A phenylalanine in a loop near the C terminus marks one end of the site on this target, an HTH cro/C1-type domain-containing protein from Legionellales. From it runs a strip of hydrophobic helical surface, interrupted by two serines and bordered by acidic residues. The binder is a 63-residue minibinder with two helices. All structures are predicted, and every statement about binding rests on computed assessments of their interfaces rather than on measurement.

Target sequence: MEKVNLTKQFAYRLRDAMIAAGHNSQRSPSGVCIHKLAEMTGYSLQICRKYLRGEVIPDPVKLIEIASKLNVSPGWLLFGETHNDPGTSKEHITISKSLLHHIFTKAACLYNRELVEDDVSDFLMDLINDISLINATEEQSKKIIDLAISSVSHFRHSQRT

Starting binder sequence: SSAPQNILERILARARRYYEEKKEMIRESGSADKAEELREAIRRFEEFERKFEELKREFEEEQ

Residues numbered above 63 belong to the target, and lower numbers belong to the binder unless marked otherwise. At the start, binder helix 1 stretches from D130 and I134 to that phenylalanine, F155, and helix 2 returns along L147, I144 and Q140. Each mutant is made from, and compared with, the working design, meaning the best design so far.

F48N replaces a helix 2 phenylalanine that rests against L147, S151 and F155. The mutant is expected to enhance affinity and becomes the working design. N48 hydrogen bonds to S150 and S151, suggesting that a small amide suits this polar break in the surface better than a ring does. The binder also shifts, bringing I7 onto L133 and L8 onto I144 while I11 leaves L147 and A148.

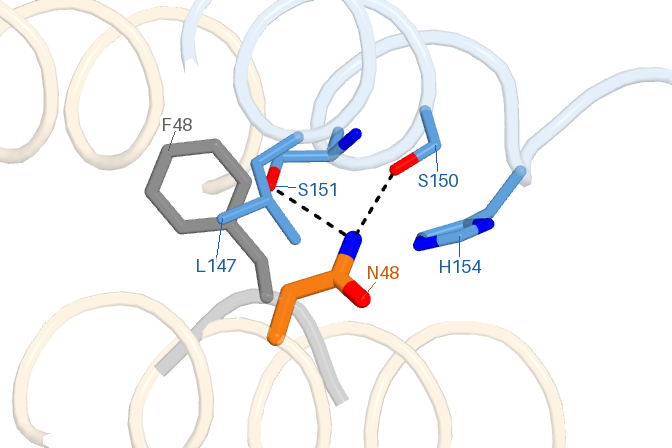
F48N beside target L147, S150, S151 and H154, with the old side chain gray, the new one orange and target residues blue. Here and below, any dashes link polar atoms that lie close in one sampled model; the discussion ignores those that don't recur across predictions.

Y18D changes a helix 1 tyrosine that lies on D119, V120 and V152. It is expected to reduce affinity, so Y18 stays. In a shifted pose, D18 touches F155 in place of those partners. Aspartate probably covers too little hydrophobic surface, and its charge may be unwelcome near the target's acidic loop.

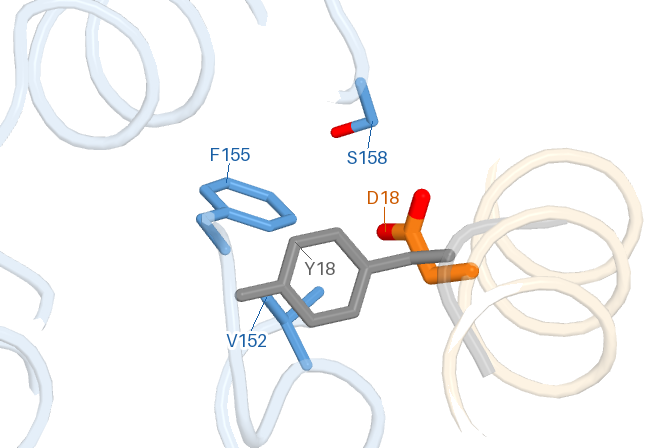
Y18D with target V152, F155 and S158.

In Y19F+A35P, the original tyrosine contacts F155, while the helix 2 alanine has no stable target partner. The pair is expected to enhance affinity, and both replacements are carried forward. F19 still meets F155 and P35 makes no lasting contact, so the contacts do not explain the gain. Either removal of the hydroxyl or stiffening of the backbone could contribute.

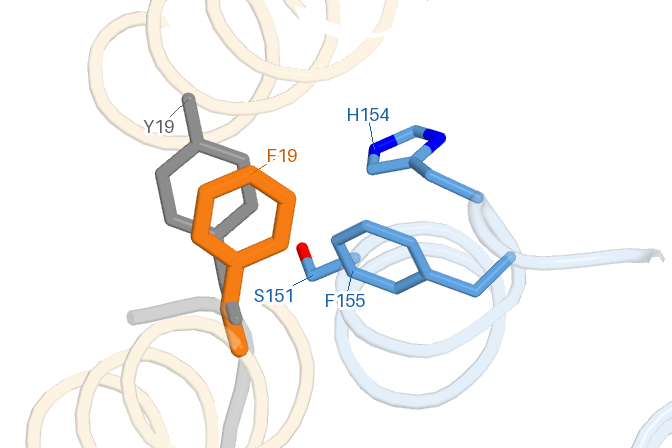
Y19F near target S151, H154 and F155.

E9F alters a helix 1 glutamate that leans on target I19 and N24. This replacement is expected to reduce affinity and is set aside. F9 keeps both partners and adds target S25 and Q26. These largely polar neighbours may offer little to a phenyl ring, so a wider footprint need not be a better one.

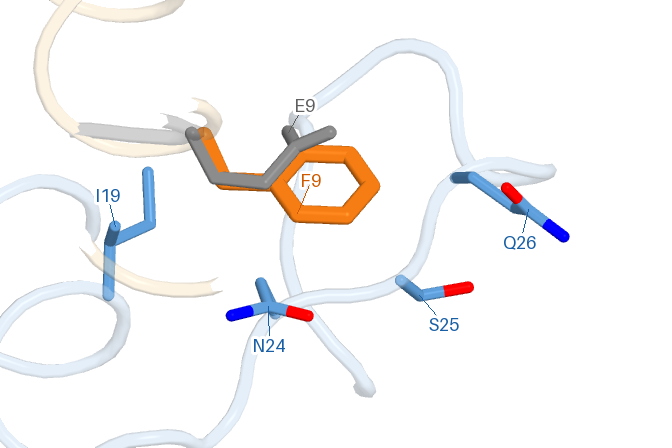
E9F with target I19, N24, S25 and Q26.

Y18D is now made in the current working design, where the tyrosine touches F123 as well as D119, V120 and V152. Here it is expected to reduce affinity greatly. D18 holds no consistent contact, and the binder moves, separating P4 from I134 and I11 from L127. The ring appears to help seat the whole first helix, and it is retained.

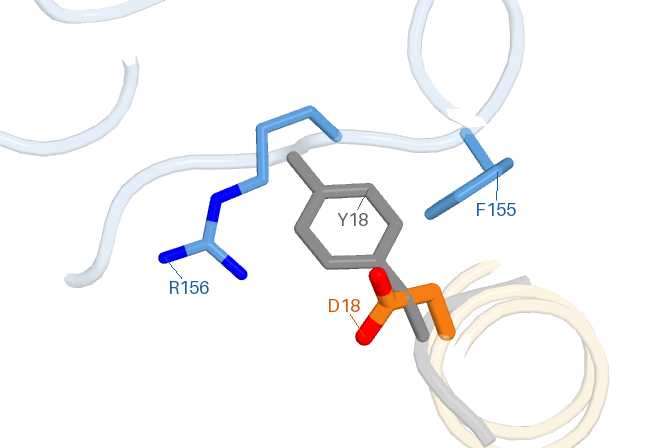
Y18D with target F155 and R156.

F52Y+F59Y adds a hydroxyl to each of two helix 2 rings, the first lying on L147 and A148, the second on A136, Q140 and I144. A large reduction in affinity is expected, and neither replacement is kept. Y52 loses A148, and Y59 loses I144 while gaining a hydrogen bond to the N135 backbone. Hydroxyls may disturb close nonpolar packing, although the two effects cannot be separated.

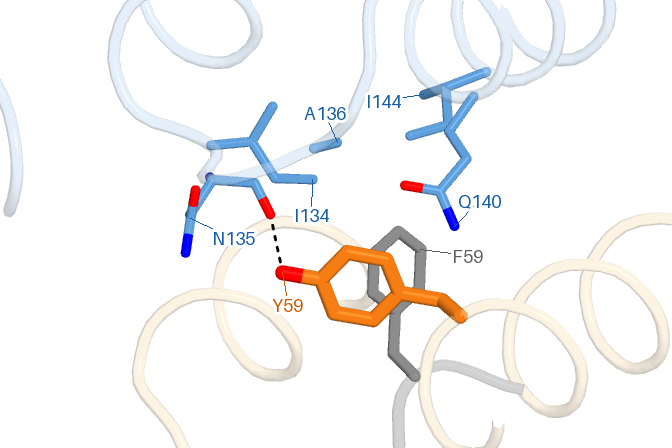
F59Y among target I134, N135, A136, Q140 and I144.

I26T replaces a helix 1 isoleucine in contact with F155. Expected affinity is essentially unchanged, and the working design keeps I26. The smaller threonine only grazes F155, which suggests that this contact contributes little in the present pose.

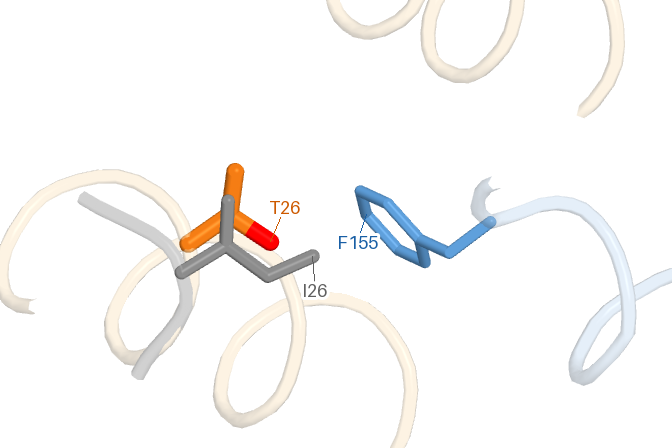
I26T beside target F155.

I7Y enlarges a helix 1 side chain nestled against D130, L133 and I134. The mutant is expected to reduce affinity and is dropped. Y7 touches the same three residues, so the contacts give no clear cause. A compact branched side chain may simply fit here better than a long aromatic one.

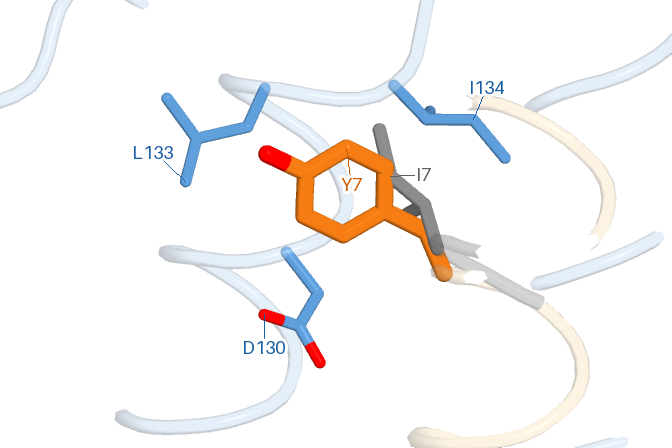
I7Y against target D130, L133 and I134.

I7L+E37R changes the same isoleucine together with a helix 2 glutamate that lacks a regular partner. The combination is expected to reduce affinity and is not adopted. L7 retains L133 and I134 but loses D130. R37 forms a salt bridge with E114 and a hydrogen bond to the F155 backbone, yet also approaches R113. Altered packing at position 7 or repulsion between the arginines could outweigh the new bonds.

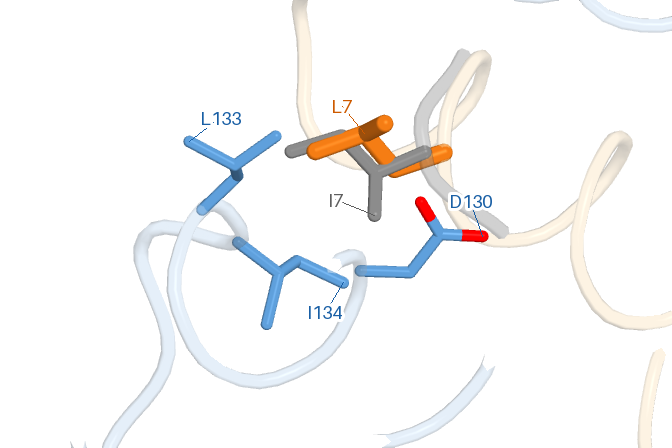
I7L with target D130, L133 and I134.

A15P+F19Y acts on helix 1, where the alanine touches F123 and the phenylalanine touches F155. It is expected to reduce affinity sharply, leaving the working design as it was. The pose changes, with P15 lying on S151 and V152 and Y19 still on F155. Proline within a helix breaks backbone hydrogen bonding and is a plausible cause, but the restored hydroxyl may share responsibility.

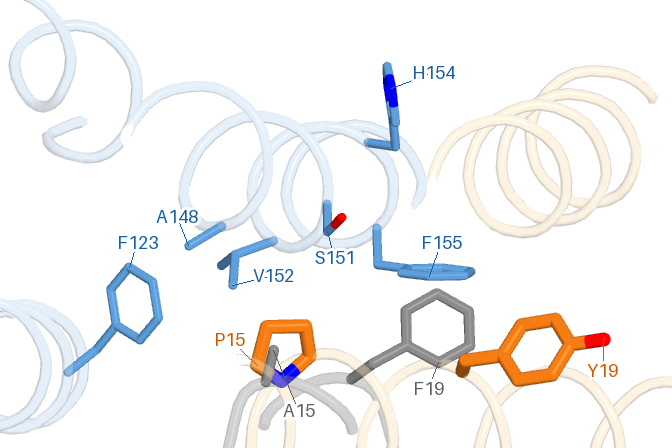
A15P+F19Y near target F123, S151, V152 and F155.

A15V+E62M replaces that alanine on F123 and a glutamate in the binder's tail that hydrogen bonds to Q140. Affinity is expected to stay about level, and the pair is not carried forward. V15 reaches A148 as well as F123, whereas M62 merely brushes Q140. Both replacements may be tolerated, or added packing may offset the lost bond.

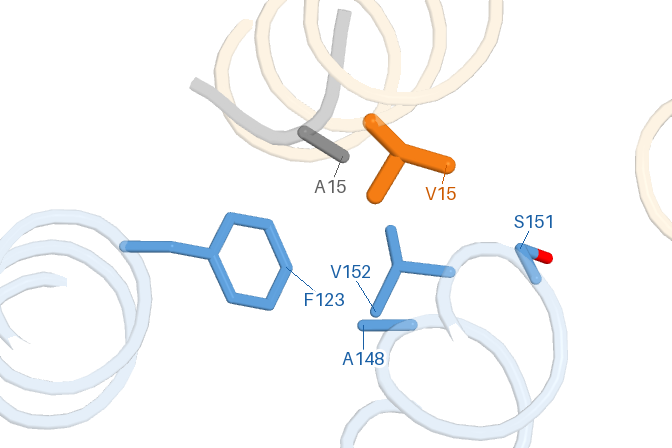
A15V with target F123, A148, S151 and V152.

K23F+A41F+F45H+F52L spans both helices. Beforehand, K23 touches F155, A41 touches H154, F45 touches S151, and F52 covers L147 and A148. The mutant is expected to reduce affinity greatly and is discarded. It cannot be placed reliably on the target, so no contacts are available to explain the loss. Redistributing so much bulk might disturb the interface or the packing between the binder's helices.

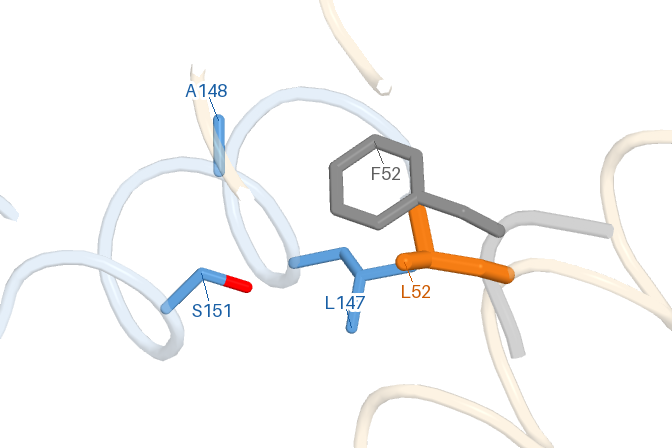
F52L with target L147, A148 and S151.

N6R+R14Q+K23S+E62P changes three helix 1 positions and the tail. N6 lightly touches target I19, A20, G22 and N24, and R14 forms salt bridges with target D16, D126 and D130. K23 lies on F155, and E62 bonds to Q140. Together the replacements are expected to enhance affinity, and all four enter the working design. Q14 rests on D126, S23 hydrogen bonds to H154, and neither R6 nor P62 has a persistent partner. The binder resettles, with Y18 bonding to D118 and F19 exchanging F155 for V152. This new seating may more than repay the lost salt bridges, although no single replacement can be credited.

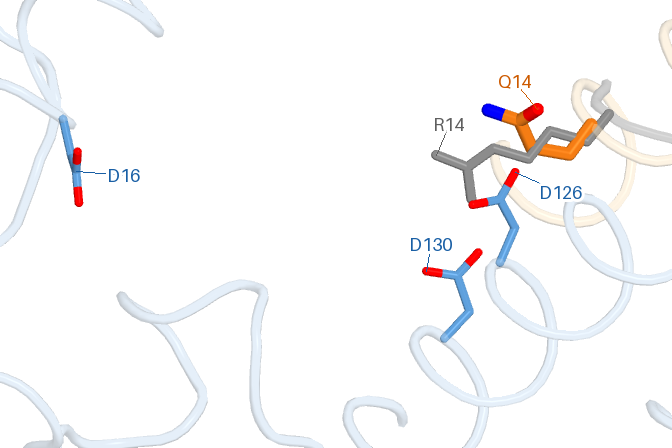
R14Q with target D16, D126 and D130.

F19N+R44W+F45N+N48Q alters a cluster facing the target's C-terminal stretch. F19 contacts V152 and H154, R44 bonds to the S153 backbone, F45 lies on S151, and N48 touches L147 while bonding to S150 and S151. The expected result is a steep reduction in affinity, and the set is rejected. No dependable bound arrangement emerges. Losing two rings and lengthening the amide could undo both packing and hydrogen bonding, but the individual effects are unknown.

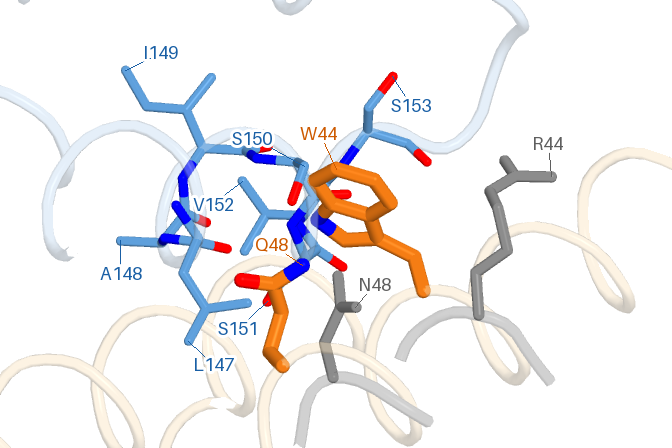
R44W and N48Q overlaid on the earlier pose, beside target residues L147 to S153.

L55T shortens a helix 2 leucine that sits against K143 and I144. This single replacement is expected to reduce affinity substantially, so L55 remains. T55 reaches only I144, and the binder shifts, costing distant Y18 its bond to D118 and F19 its contact with V152. Leucine probably supplies needed hydrophobic reach, and threonine is also less favorable in a helix.

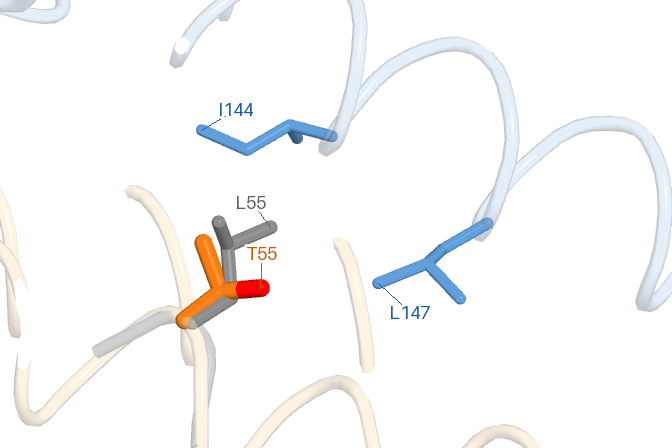
L55T near target I144 and L147.

In Q14N+A41G+F45M+E58D, the original Q14 touches D126, A41 touches H154 and F45 touches S151, while E58 bonds to Q140 and pairs with K143. The mutant is expected to reduce affinity and is not retained. M45 stays on S151, but N14, G41 and D58 make only glancing contacts, and the salt bridge disappears. The shorter side chains seem to fall short of their partners, and glycine may also loosen helix 2.

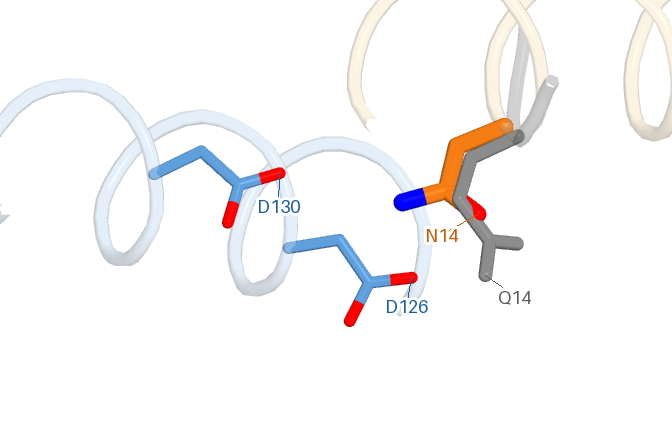
Q14N beside target D126 and D130.

E9F is tried again, now with a glutamate that has no sustained target contact. It is expected to reduce affinity severely, and E9 is kept. The mutant has no trustworthy docked position, so contacts cannot account for the result. Both tests of this replacement are consistent with a polar residue suiting this position better than an aromatic one.

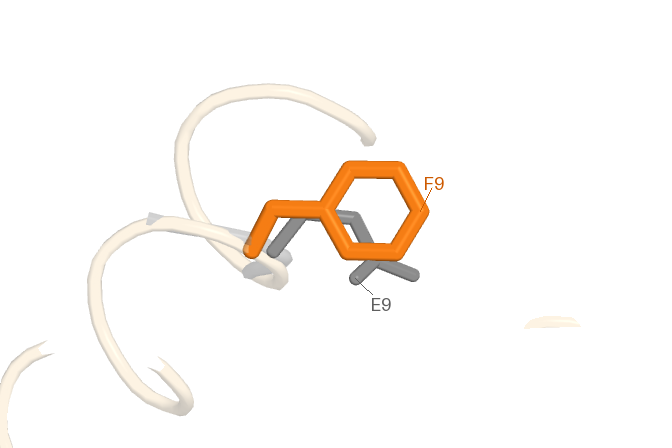
E9F overlaid on the earlier pose, with no target residue near enough to be drawn.

R44H+F59V replaces the arginine bonded to the S153 backbone and the ring lying on A136, Q140 and I144. The pair is expected to reduce affinity greatly and is left out. H44 bonds to S150 and touches H154, while V59 keeps only Q140. Elsewhere, P4 leaves I134 and Y18 leaves D118. Lost hydrophobic coverage at position 59 is a likely contributor, though an effect of H44 cannot be excluded.

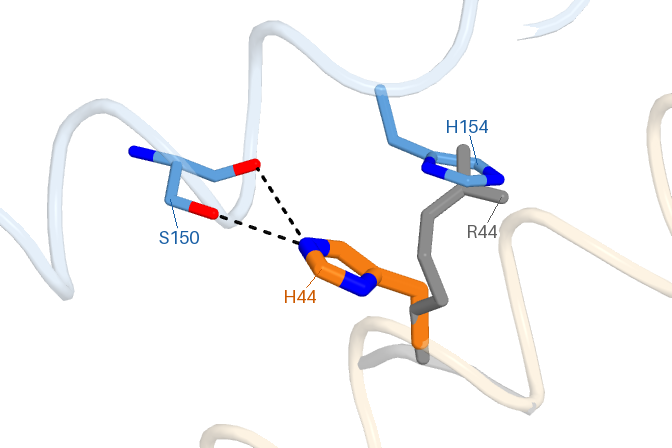
R44H with target S150 and H154.

The best design overall carries N6R+R14Q+Y19F+K23S+A35P+F48N+E62P, which together are expected to enhance affinity greatly over the start. Its interface is predicted with confidence.

Final binder sequence: SSAPQRILERILAQARRYFEEKSEMIRESGSADKPEELREAIRRFEENERKFEELKREFEEPQ

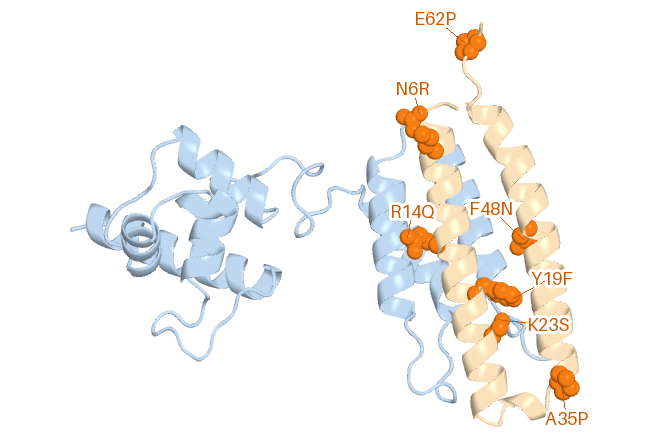
The final complex, with the target pale blue, the binder pale orange and side chains that differ from the start as orange spheres.

The predictions favor a binder that covers this target's hydrophobic strip with two helices and answers its polar interruptions with hydrogen bonds. On helix 1, they favor isoleucine at position 7 against L133 and I134, and tyrosine at 18 across V120, F123 and V152. On helix 2, they favor asparagine at 48 for S150 and S151, and leucine at 55 for K143 and I144. Single replacements support each of these four choices. Evidence from combined replacements, which is less direct, points to phenylalanines at 52 and 59 over the surface from A148 to A136, a glutamate at 58 long enough to reach K143, and F19, S23 and R44 around V152, S153 and H154.

The predictions disfavor aspartate at 18, threonine at 55, tyrosine at 7 and phenylalanine at 9. Mutants containing proline at 15 or tyrosines at 52 and 59 also fare poorly, whereas the salt bridges from position 14 appear dispensable. Added contacts alone do not ensure higher predicted affinity, which seems to depend more on side chains whose size and polarity let both helices stay seated.